Designing a minibinder for a Rap1a immunity protein domain

A tyrosine on one of the target's helices offers a binder both a broad aromatic face and a hydroxyl group. The target is the Rap1a immunity protein domain-containing protein from Marichromatium, and the starting design is an 86-residue helical minibinder. Every structure and binding effect described here comes from computation, and none has been measured.

Target sequence: MRSTPSLRQRLLTACLLPLLAAPALALERQDFDYETTRNLYNICSVPSGDAHAMTAALACRAFIEATMQYHDAVSAHEALEPLVCHPPKATLADAQAAFLDWAGKHADEGSLMDEVPVKGVVRALAERYPCR

Starting design: MNDDELEKIYEEFFKAARKIFKNYPSPDEVEEALEKMFDDIMKSHGDDDDDSDENDDIELLFIAIFNIIKQAAKIIPELRKEYKKK

The two are predicted to dock like this:
């Protein structure tokens, strides 16, 4: 096992991505539960053909937009150093992609993915758009 | 409710929410103001009190928005302290 550098793991990873994406992205109404960053990752990953795809897309967009609007407003209003320093050209779609990339990289890290979703969004965006 | 109507309600909500964030930075005041705003938006868009599947999609969207605002208002100050320590 240790000496086999994972032809199995590489094949499983390549084969599982399409299969895991399809079942994991088939949302039910009760899946709109926002307790964890993993829940948000699943909502943000819903394909356009799902019955709740538009609601999931809007919920994902809303999570990121509200997090950043509140963060920016409080930082400016209270004269605090920001946690996230997005450039003027960064769009909401760029931020959504940054969160998806970050969550995908950390998908196996329960210590991060089990945190509340606002923490996941801020950690992802702070990594993508660091301040000093 | 169709996708275009959901998106219009979303845009109306966040257009109004931006004003609230500028004026009510305290977490409790933001939450209260957003709850009132949500109620006002739903009244202006829905005289139908039936339990159609389309109304369920609006409810799912606004439950998401409330969860986001409640989390952001409480968690971002905690993260600020965490990031200053590290």
């Amino acid at each position: 096992m240790r000496s086999t550098p994972s032809l199995r793991q590489r094949l499983l990873t390549a084969c599982l991505l399409p299969l895991l994406a399809a079942p994991a992205l088939a949302l039910e109404r009760q899946d709109f539960d926002y307790e964890t960053t993993r829940n948000l990752y699943n909502i943000c990953s819903v394909p356009s053909g799902d019955a709740h795809a538009m609601t999931a897309a809007l919920a994902c967009r809303a999570f990121i937009e509200a997090t950043m609007q509140y963060h920016d407003a409080v930082s400016a209003h209270e004269a605090l150093e920001p946690l996230v320093c997005h450039p003027p050209k960064a769009t909401l779609a760029d931020a959504q992609a940054a969160f998806l990339d970050w969550a995908g990289k950390h998908a196996d890290e329960g210590s991060l993915m089990d945190e509340v979703p606002v923490k996941g969004v801020v950690r992802a965006l702070a990594e993508r758009y660091p301040c000093r | 409710m169709n996708d275009d109507e959901l998106e219009k309600i979303y845009e109306e909500f966040f257009k109004a929410a931006r004003k609230i964030f500028k004026n009510y930075p305290s977490p409790d005041e933001v939450e209260e103001a957003l709850e009132k705003m949500f109620d006002d938006i739903m009244k202006s868009h829905g005289d139908d009190d039936d339990d159609s599947d389309e109304n369920d999609d609006i409810e799912l969207l606004f439950i998401a928005i409330f969860n986001i605002i409640k989390q952001a208002a409480k968690i971002i100050p905690e993260l600020r302290k965490e990031y200053k320590k590290k």

That tyrosine is target Tyr70, which shares a largely hydrophobic surface with Tyr34, Phe63 and Val118. Charged target residues, including Asp33, Arg61, Glu65 and Lys119, lie around it. The binder initially meets this surface with its first and third helices. Each mutant is made from, and compared with, the best design so far, called the reference.

What does Y10S do in the binder's first helix?

Result: Predicted binding is essentially unchanged, and the starting design remains the reference. Binder Tyr10 lies against target Leu58, Arg61 and Ala62 and hydrogen-bonds to Arg61, Ala62 and Glu65. The much smaller serine keeps only the Leu58 contact, while binder Phe14 reaches target Arg61. The tyrosine's network apparently contributes less than its extent suggests.

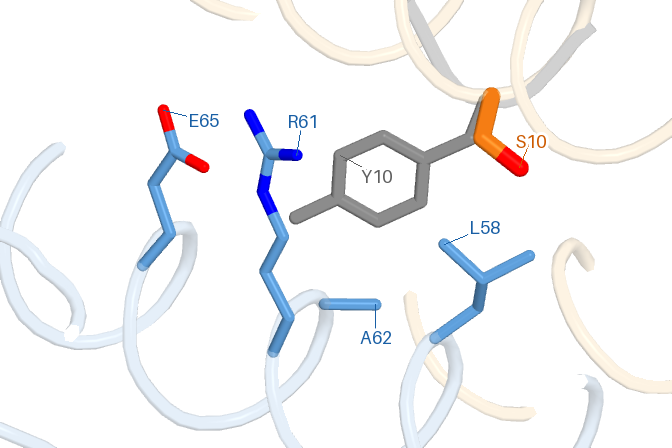
Y10S beside target Leu58, Arg61, Ala62 and Glu65, with the old side chain gray, the new one orange and target residues blue. Only one of the repeated predictions is pictured each time, with dashes for its possible hydrogen bonds; the text follows the consensus of the predictions, so the two can differ.

How does the binder fare with I68T and Q71N in its third helix?

Result: The mutant ranks about level with the reference and is set aside. Binder Thr68 keeps isoleucine's contacts with target Phe63 and Ala66 but loses Ala62. Binder Gln71 hydrogen-bonds to the backbone of target Tyr34 and Val118, whereas the shorter asparagine only grazes Val118. The contacts do not explain why these losses cost so little.

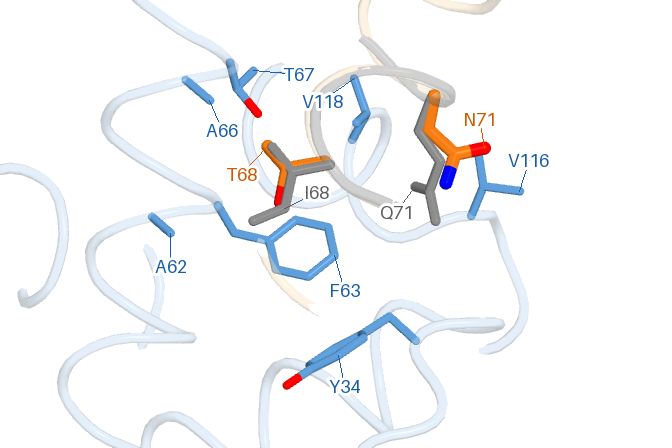
I68T and Q71N near target Tyr34, Phe63, Ala66 and Val118.

What follows from D3G, L6Y, E7A and K22L, all in the first helix?

Result: There is no clear change in predicted binding, so the reference stays. Binder Gly3 and Ala7 give up nearly all contact with target Met54, and Ala7 cannot keep glutamate's salt bridge to target Arg61. Binder Tyr6 meets target Leu58 as leucine does, and binder Leu22 adds a backbone hydrogen bond to target His77. The start of this helix seems tolerant.

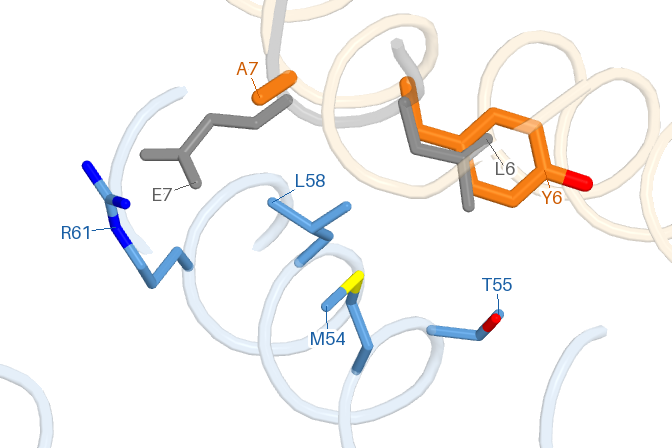
L6Y and E7A with target Met54, Thr55, Leu58 and Arg61.

What happens when Q71W is paired with E82Y?

Result: The pair ranks worse and is dropped. Binder Trp71 hydrogen-bonds to the backbone of target Asp33 and touches Val116, but loses glutamine's bonds to Tyr34 and Val118 and its contact with Phe63. Binder Tyr82 trades a salt bridge with target Arg123 for contact with target Leu83. Either replacement could be responsible.

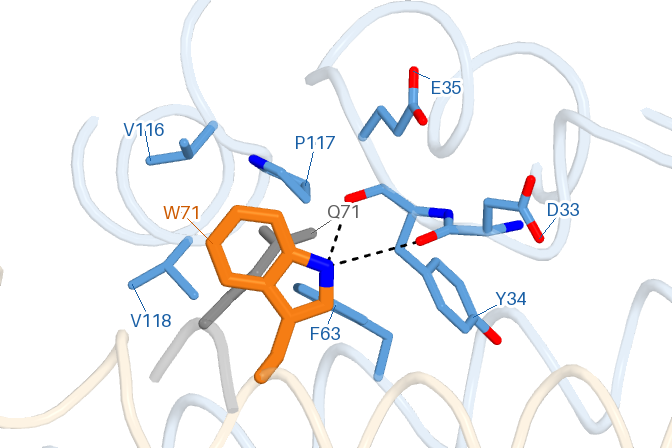
Q71W among target Asp33, Tyr34, Phe63, Val116 and Val118.

How do Y10R, L61R, Q71L and L79F perform together?

Result: Predicted binding is greatly reduced, and the reference holds. The mutant cannot be placed reliably on the target, so its contacts are unknown. Binder Tyr10 and Leu61 both touch target Leu58 in the reference, and arginines there might suit neither that leucine nor nearby target Arg61. Binder Leu71 also lacks glutamine's hydrogen-bonding amide, and Phe79 adds bulk where leucine meets target Val122.

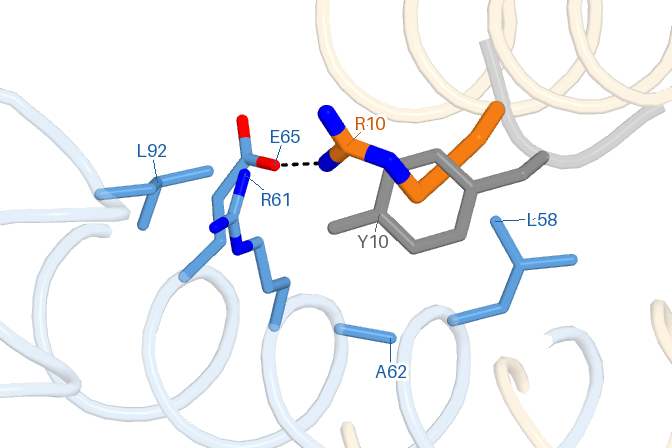
Y10R with target Leu58, Arg61, Ala62 and Glu65.

Where do I68Y, L79H, R80V and E82M leave the design?

Result: It ranks worse, and none is kept. Binder Tyr68 still meets target Phe63 and Ala66, but binder His79 loses leucine's contacts with target Lys119 and Val122, which pass to binder Met82. Arginine's hydrogen bonds to target Ser75 and Glu81 vanish with binder Val80, as does the bridge from binder position 82 to target Arg123. A loosened helix end is a plausible cause.

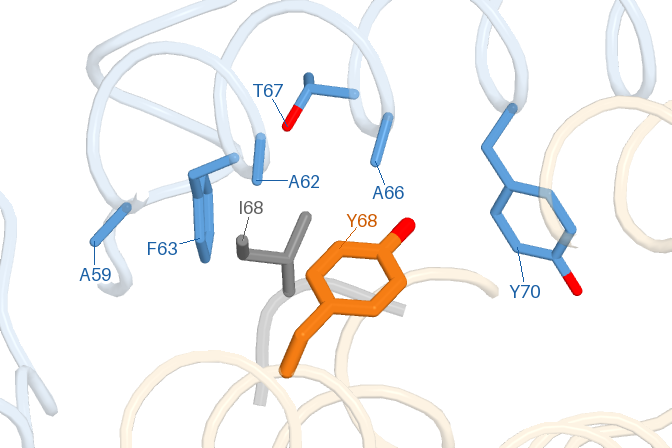
I68Y beside target Ala62, Phe63, Ala66 and Tyr70.

What is the effect of F21H, D56S, L61G and A64V?

Result: Predicted binding is reduced, so the reference stands. Binder Ser56 and Gly61 lose their predecessors' contacts with target Arg29 and Leu58, respectively. Binder His21 stays on target Tyr70 while moving from Gln69 to Ala73, and binder Val64 touches target Phe32 as well as Tyr34. Glycine also tends to weaken helices, though its part here is not isolated.

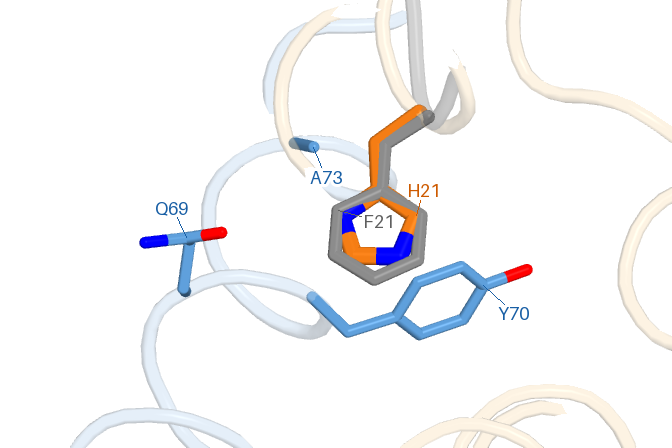
F21H near target Gln69, Tyr70 and Ala73, with the old binder superposed on the new pose.

What comes of combining Y10H, I65T, A72L and E82K?

Result: This mutant ranks far worse and is discarded. No trustworthy pose emerges, leaving the cause uncertain. Binder Lys82 would put a positive charge where glutamate pairs with target Arg123, and binder Leu72 might crowd target Tyr70. Binder His10 alters a position that accepts serine, while Thr65 replaces an isoleucine that hardly reaches target Ala62.

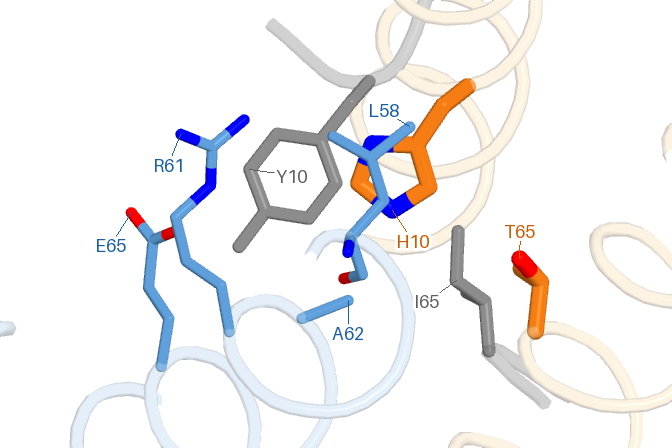
Y10H and I65T with target Leu58, Arg61, Ala62 and Glu65.

What does I75V do on its own?

Result: Predicted binding is about unchanged, and isoleucine stays. One carbon smaller, binder Val75 keeps target Val118 and Lys119 but loses Val116. Binder Glu78 gains a salt bridge to target Lys119, which may offset the loss.

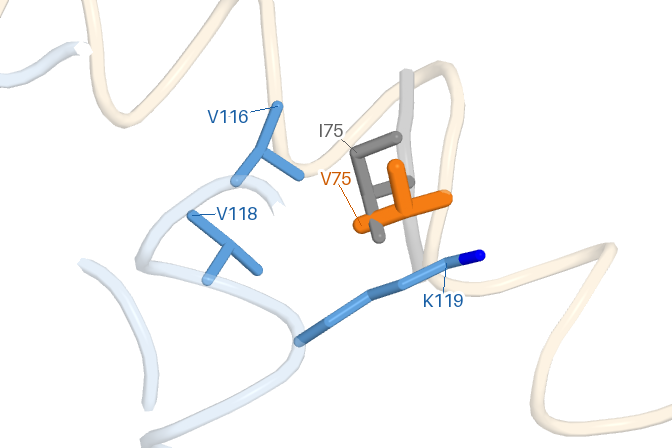
I75V by target Val116, Val118 and Lys119, with the old binder overlaid on the new pose.

How does the set E7A, F14Y, I65T and I68K compare?

Result: It ranks much like the reference and is not adopted. Binder Lys68 gives up target Ala62 and Ala66 but stays against Phe63, forms a salt bridge with Asp33 and hydrogen-bonds to the Tyr34 backbone. Binder Thr65 meets target Ala62 and Phe63, binder Tyr14 hydrogen-bonds to target Glu65, and binder Ala7 loses the bridge to target Arg61. Gains and losses may cancel.

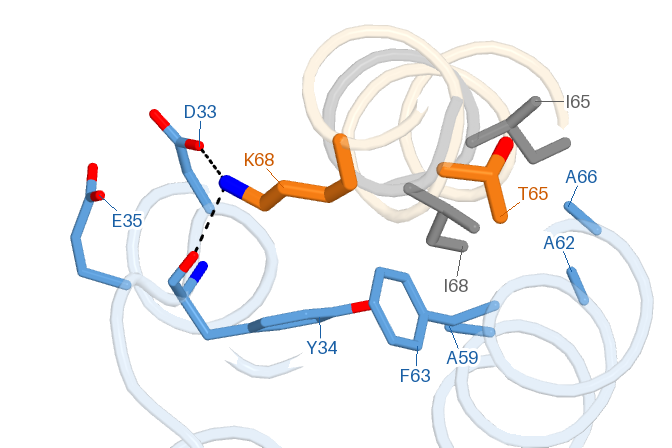
I68K and I65T near target Asp33, Tyr34, Ala62 and Phe63.

What about F21Y with E59Q?

Result: The ranking hardly moves, and neither is retained. Binder Tyr21 keeps phenylalanine's contact with target Gln69 but leaves Tyr70. Binder position 59 has no lasting target contact with either side chain, so its charge probably matters little in this pose.

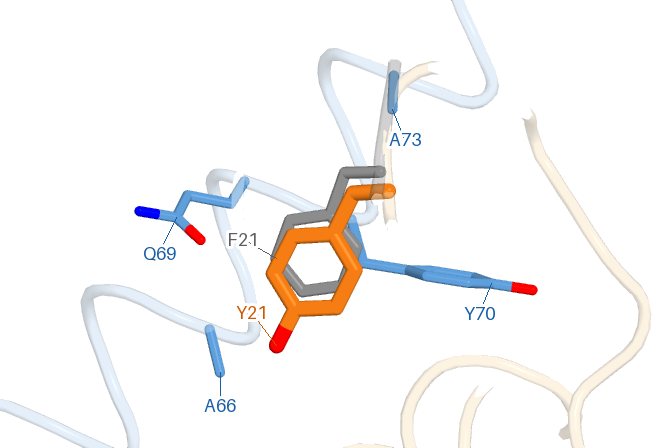
F21Y with target Gln69, Tyr70 and Ala73, the old binder being laid over the new pose.

How do D3P, F14E, D57K and N67D affect the binder?

Result: They reduce predicted binding and are left behind. Binder Glu14 loses phenylalanine's contacts with target Ala62 and Ala66 and sits close to target Glu65, where like charges probably repel. Binder Asp67 loses target Tyr34. Binder Pro3 keeps target Met54, and binder Lys57, like the aspartate it replaces, only brushes the target. The blame cannot be assigned to one replacement.

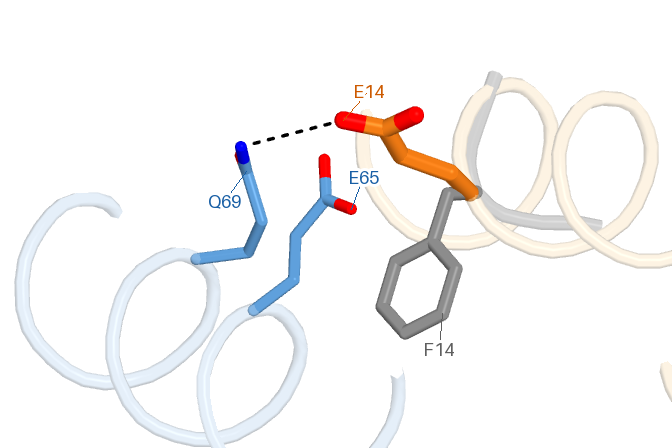
F14E beside target Glu65 and Gln69, with the old binder superposed on the new pose.

What does the single replacement F14M do?

Result: Predicted binding is improved, and this mutant becomes the reference. Binder Met14 touches the same target residues as phenylalanine: Ala62, Glu65 and Ala66. Meanwhile binder Ile63, Ile68 and Ile69 gain contacts with target Tyr34, Thr67 and Tyr70, respectively. A flexible, uncharged chain may let the third helix settle better than a rigid ring does.

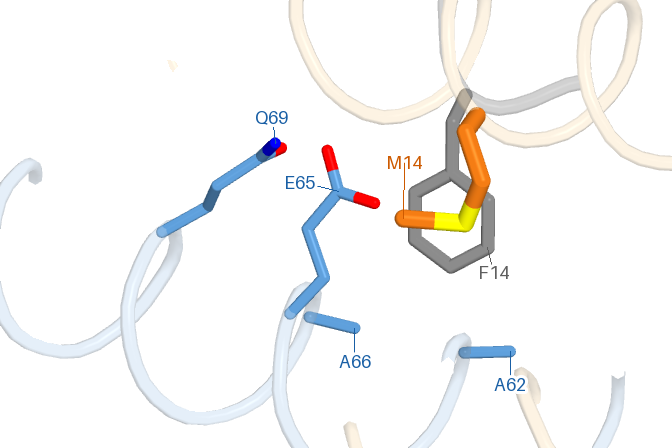
F14M against target Ala62, Glu65, Ala66 and Gln69.

What happens with D3N and E11K?

Result: The mutant ranks about the same, so the F14M design remains the reference. Binder Asn3 touches target Met54 just as aspartate does. Binder Glu11 now only skims target Arg61, and lysine makes no consistent contact, so the charge reversal apparently has little to disrupt.

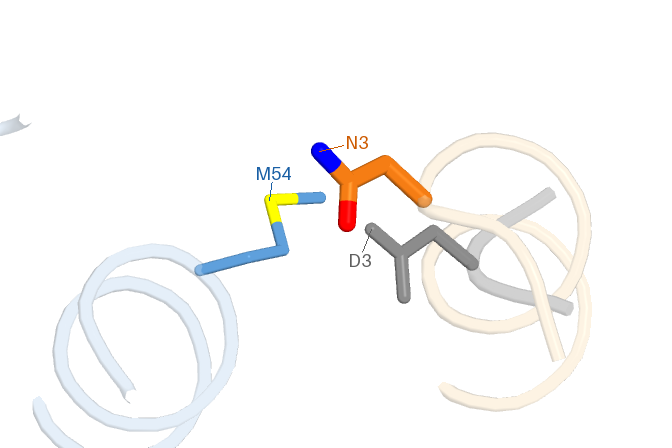
D3N next to target Met54.

What is the outcome of D57E?

Result: Predicted binding is roughly unchanged, and aspartate stays. The longer binder Glu57 keeps the hydrogen bond to target Thr55 and adds another to His52. Elsewhere, binder Pro25 loses target Tyr70 and His77. An extra hydrogen bond evidently need not bring a net gain.

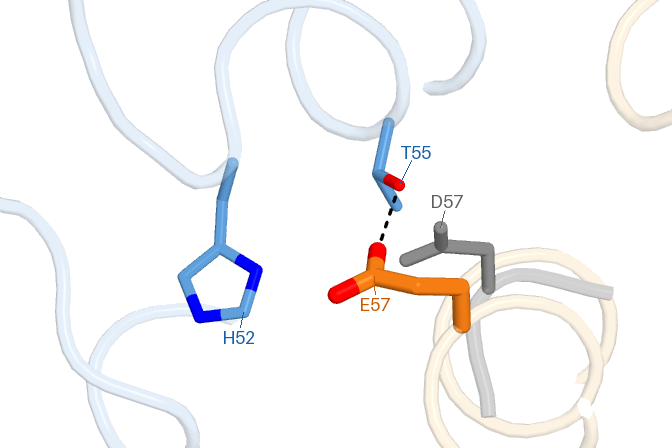
D57E with target His52 and Thr55.

How do L6I, F21E, A72K and I75M work together?

Result: The mutant ranks better and is the new reference, carrying all four forward. The pose shifts. Binder Met75 reaches target Phe63, Tyr70 and Val118, whereas isoleucine meets Val116, Val118 and Lys119. Binder Lys72 stays against target Tyr70, Ile6 moves from target Thr55 and Leu58 to Met54, and Glu21 lets go of the target. Binder Asn67 gains hydrogen bonds to target Asp33 and the Phe32 backbone. The third helix may be better seated, but no replacement can claim sole credit.

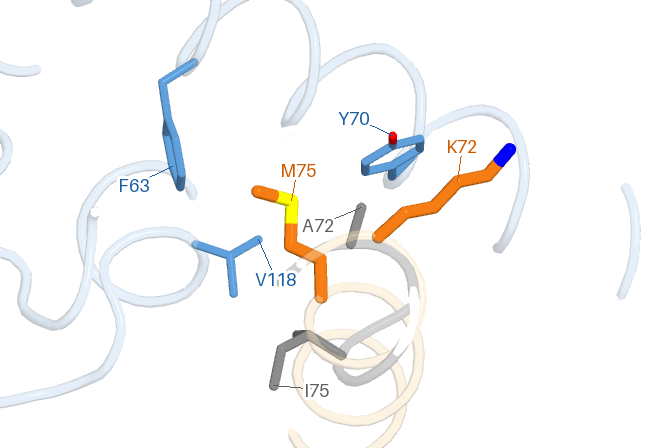
I75M and A72K near target Phe63, Tyr70 and Val118, with the old binder overlaid on the new pose.

What does E78S do toward the end of the third helix?

Result: Predicted binding is reduced, so glutamate is kept. Binder Glu78 rests against target Val116 and forms a salt bridge with target Lys119, while serine scarcely reaches either. Length, charge or both seem useful here.

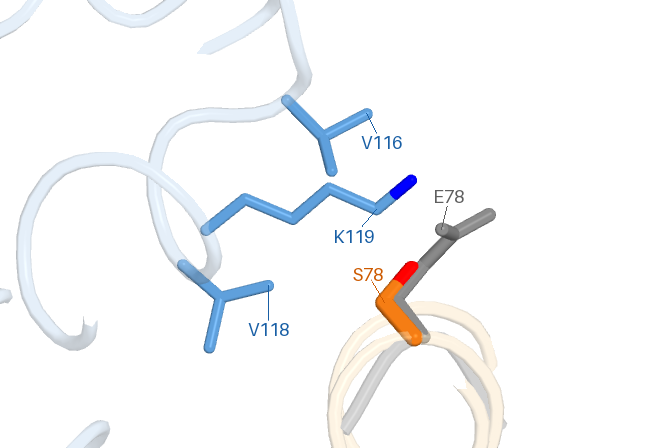
E78S beside target Val116, Val118 and Lys119.

How does the binder respond to I63R with Q71W?

Result: The pair ranks better, and both enter the reference. Binder Arg63 keeps isoleucine's contact with target Phe32 and adds a salt bridge to Asp33 and a hydrogen bond to the Arg29 backbone. Binder Trp71 retains glutamine's bond to the target Tyr34 backbone and spreads its ring over Phe63, Val116, Pro117 and Val118. The earlier Q71W mutant ranks worse with a different partner and pose, so tryptophan's value may depend on context, or arginine may supply the gain.

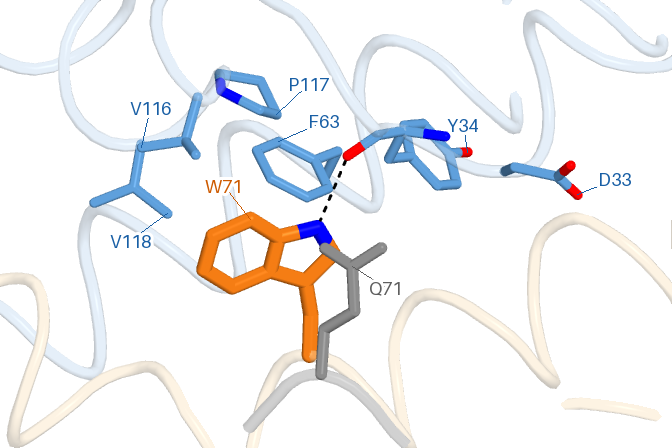
Q71W among target Tyr34, Phe63, Val116, Pro117 and Val118.

What does I68E do by itself?

Result: Predicted binding is sharply reduced, and isoleucine stays. Binder Glu68 still touches target Tyr34 and Ala62 but loses Phe63. Threonine and lysine are tolerated here in earlier combinations, so polarity alone is an unlikely explanation. A negative charge on this hydrophobic patch, not far from target Asp33, is the more probable problem.

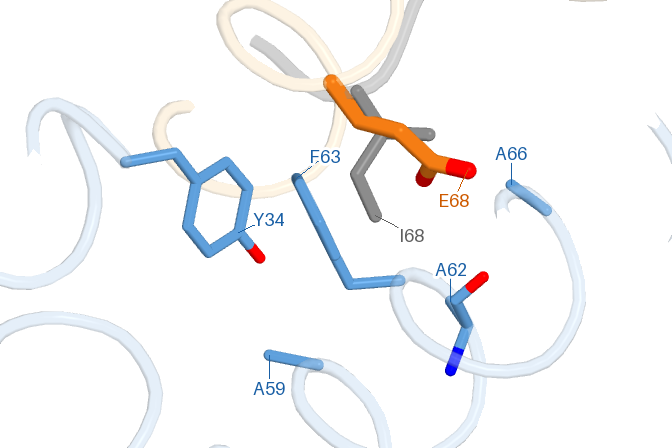
I68E with target Tyr34, Ala59, Ala62, Phe63 and Ala66.

The best design overall carries L6I, F14M, F21E, I63R, Q71W, A72K and I75M. It ranks far better than the start, and its interface is predicted with confidence.

Final design: MNDDEIEKIYEEFMKAARKIEKNYPSPDEVEEALEKMFDDIMKSHGDDDDDSDENDDIELLFRAIFNIIKWKAKMIPELRKEYKKK

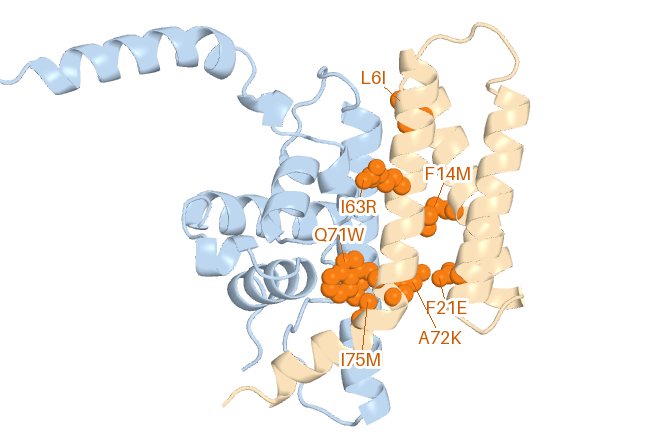
The final complex, with the target pale blue, the binder pale orange and side chains that differ from the start as orange spheres.

The predictions favor a binder whose third helix carries the interface. At its center they favor hydrophobic side chains: binder Ile68 against target Tyr34 and Phe63, Trp71 across target Phe63 and Val116 to Val118, and Met75 and Leu79 between target Tyr70 and Val118. Polar partners flank this core. Binder Arg63 and Asn67 engage target Asp33, binder Asp56 and Glu59 pair with target Arg29, and binder Glu82 pairs with target Lys119. Binder position 78 prefers glutamate to serine, even though its salt bridge is absent from the final model.

The first helix appears more forgiving. Methionine is favored over phenylalanine at binder position 14, although it ends up without a steady target contact. The clearest thing to avoid is glutamate at binder position 68. With less certainty, since these changes occur only in combinations, the predictions also disfavor an acid facing target Glu65, glycine or arginine at binder position 61, and removing the negative charge at binder position 82.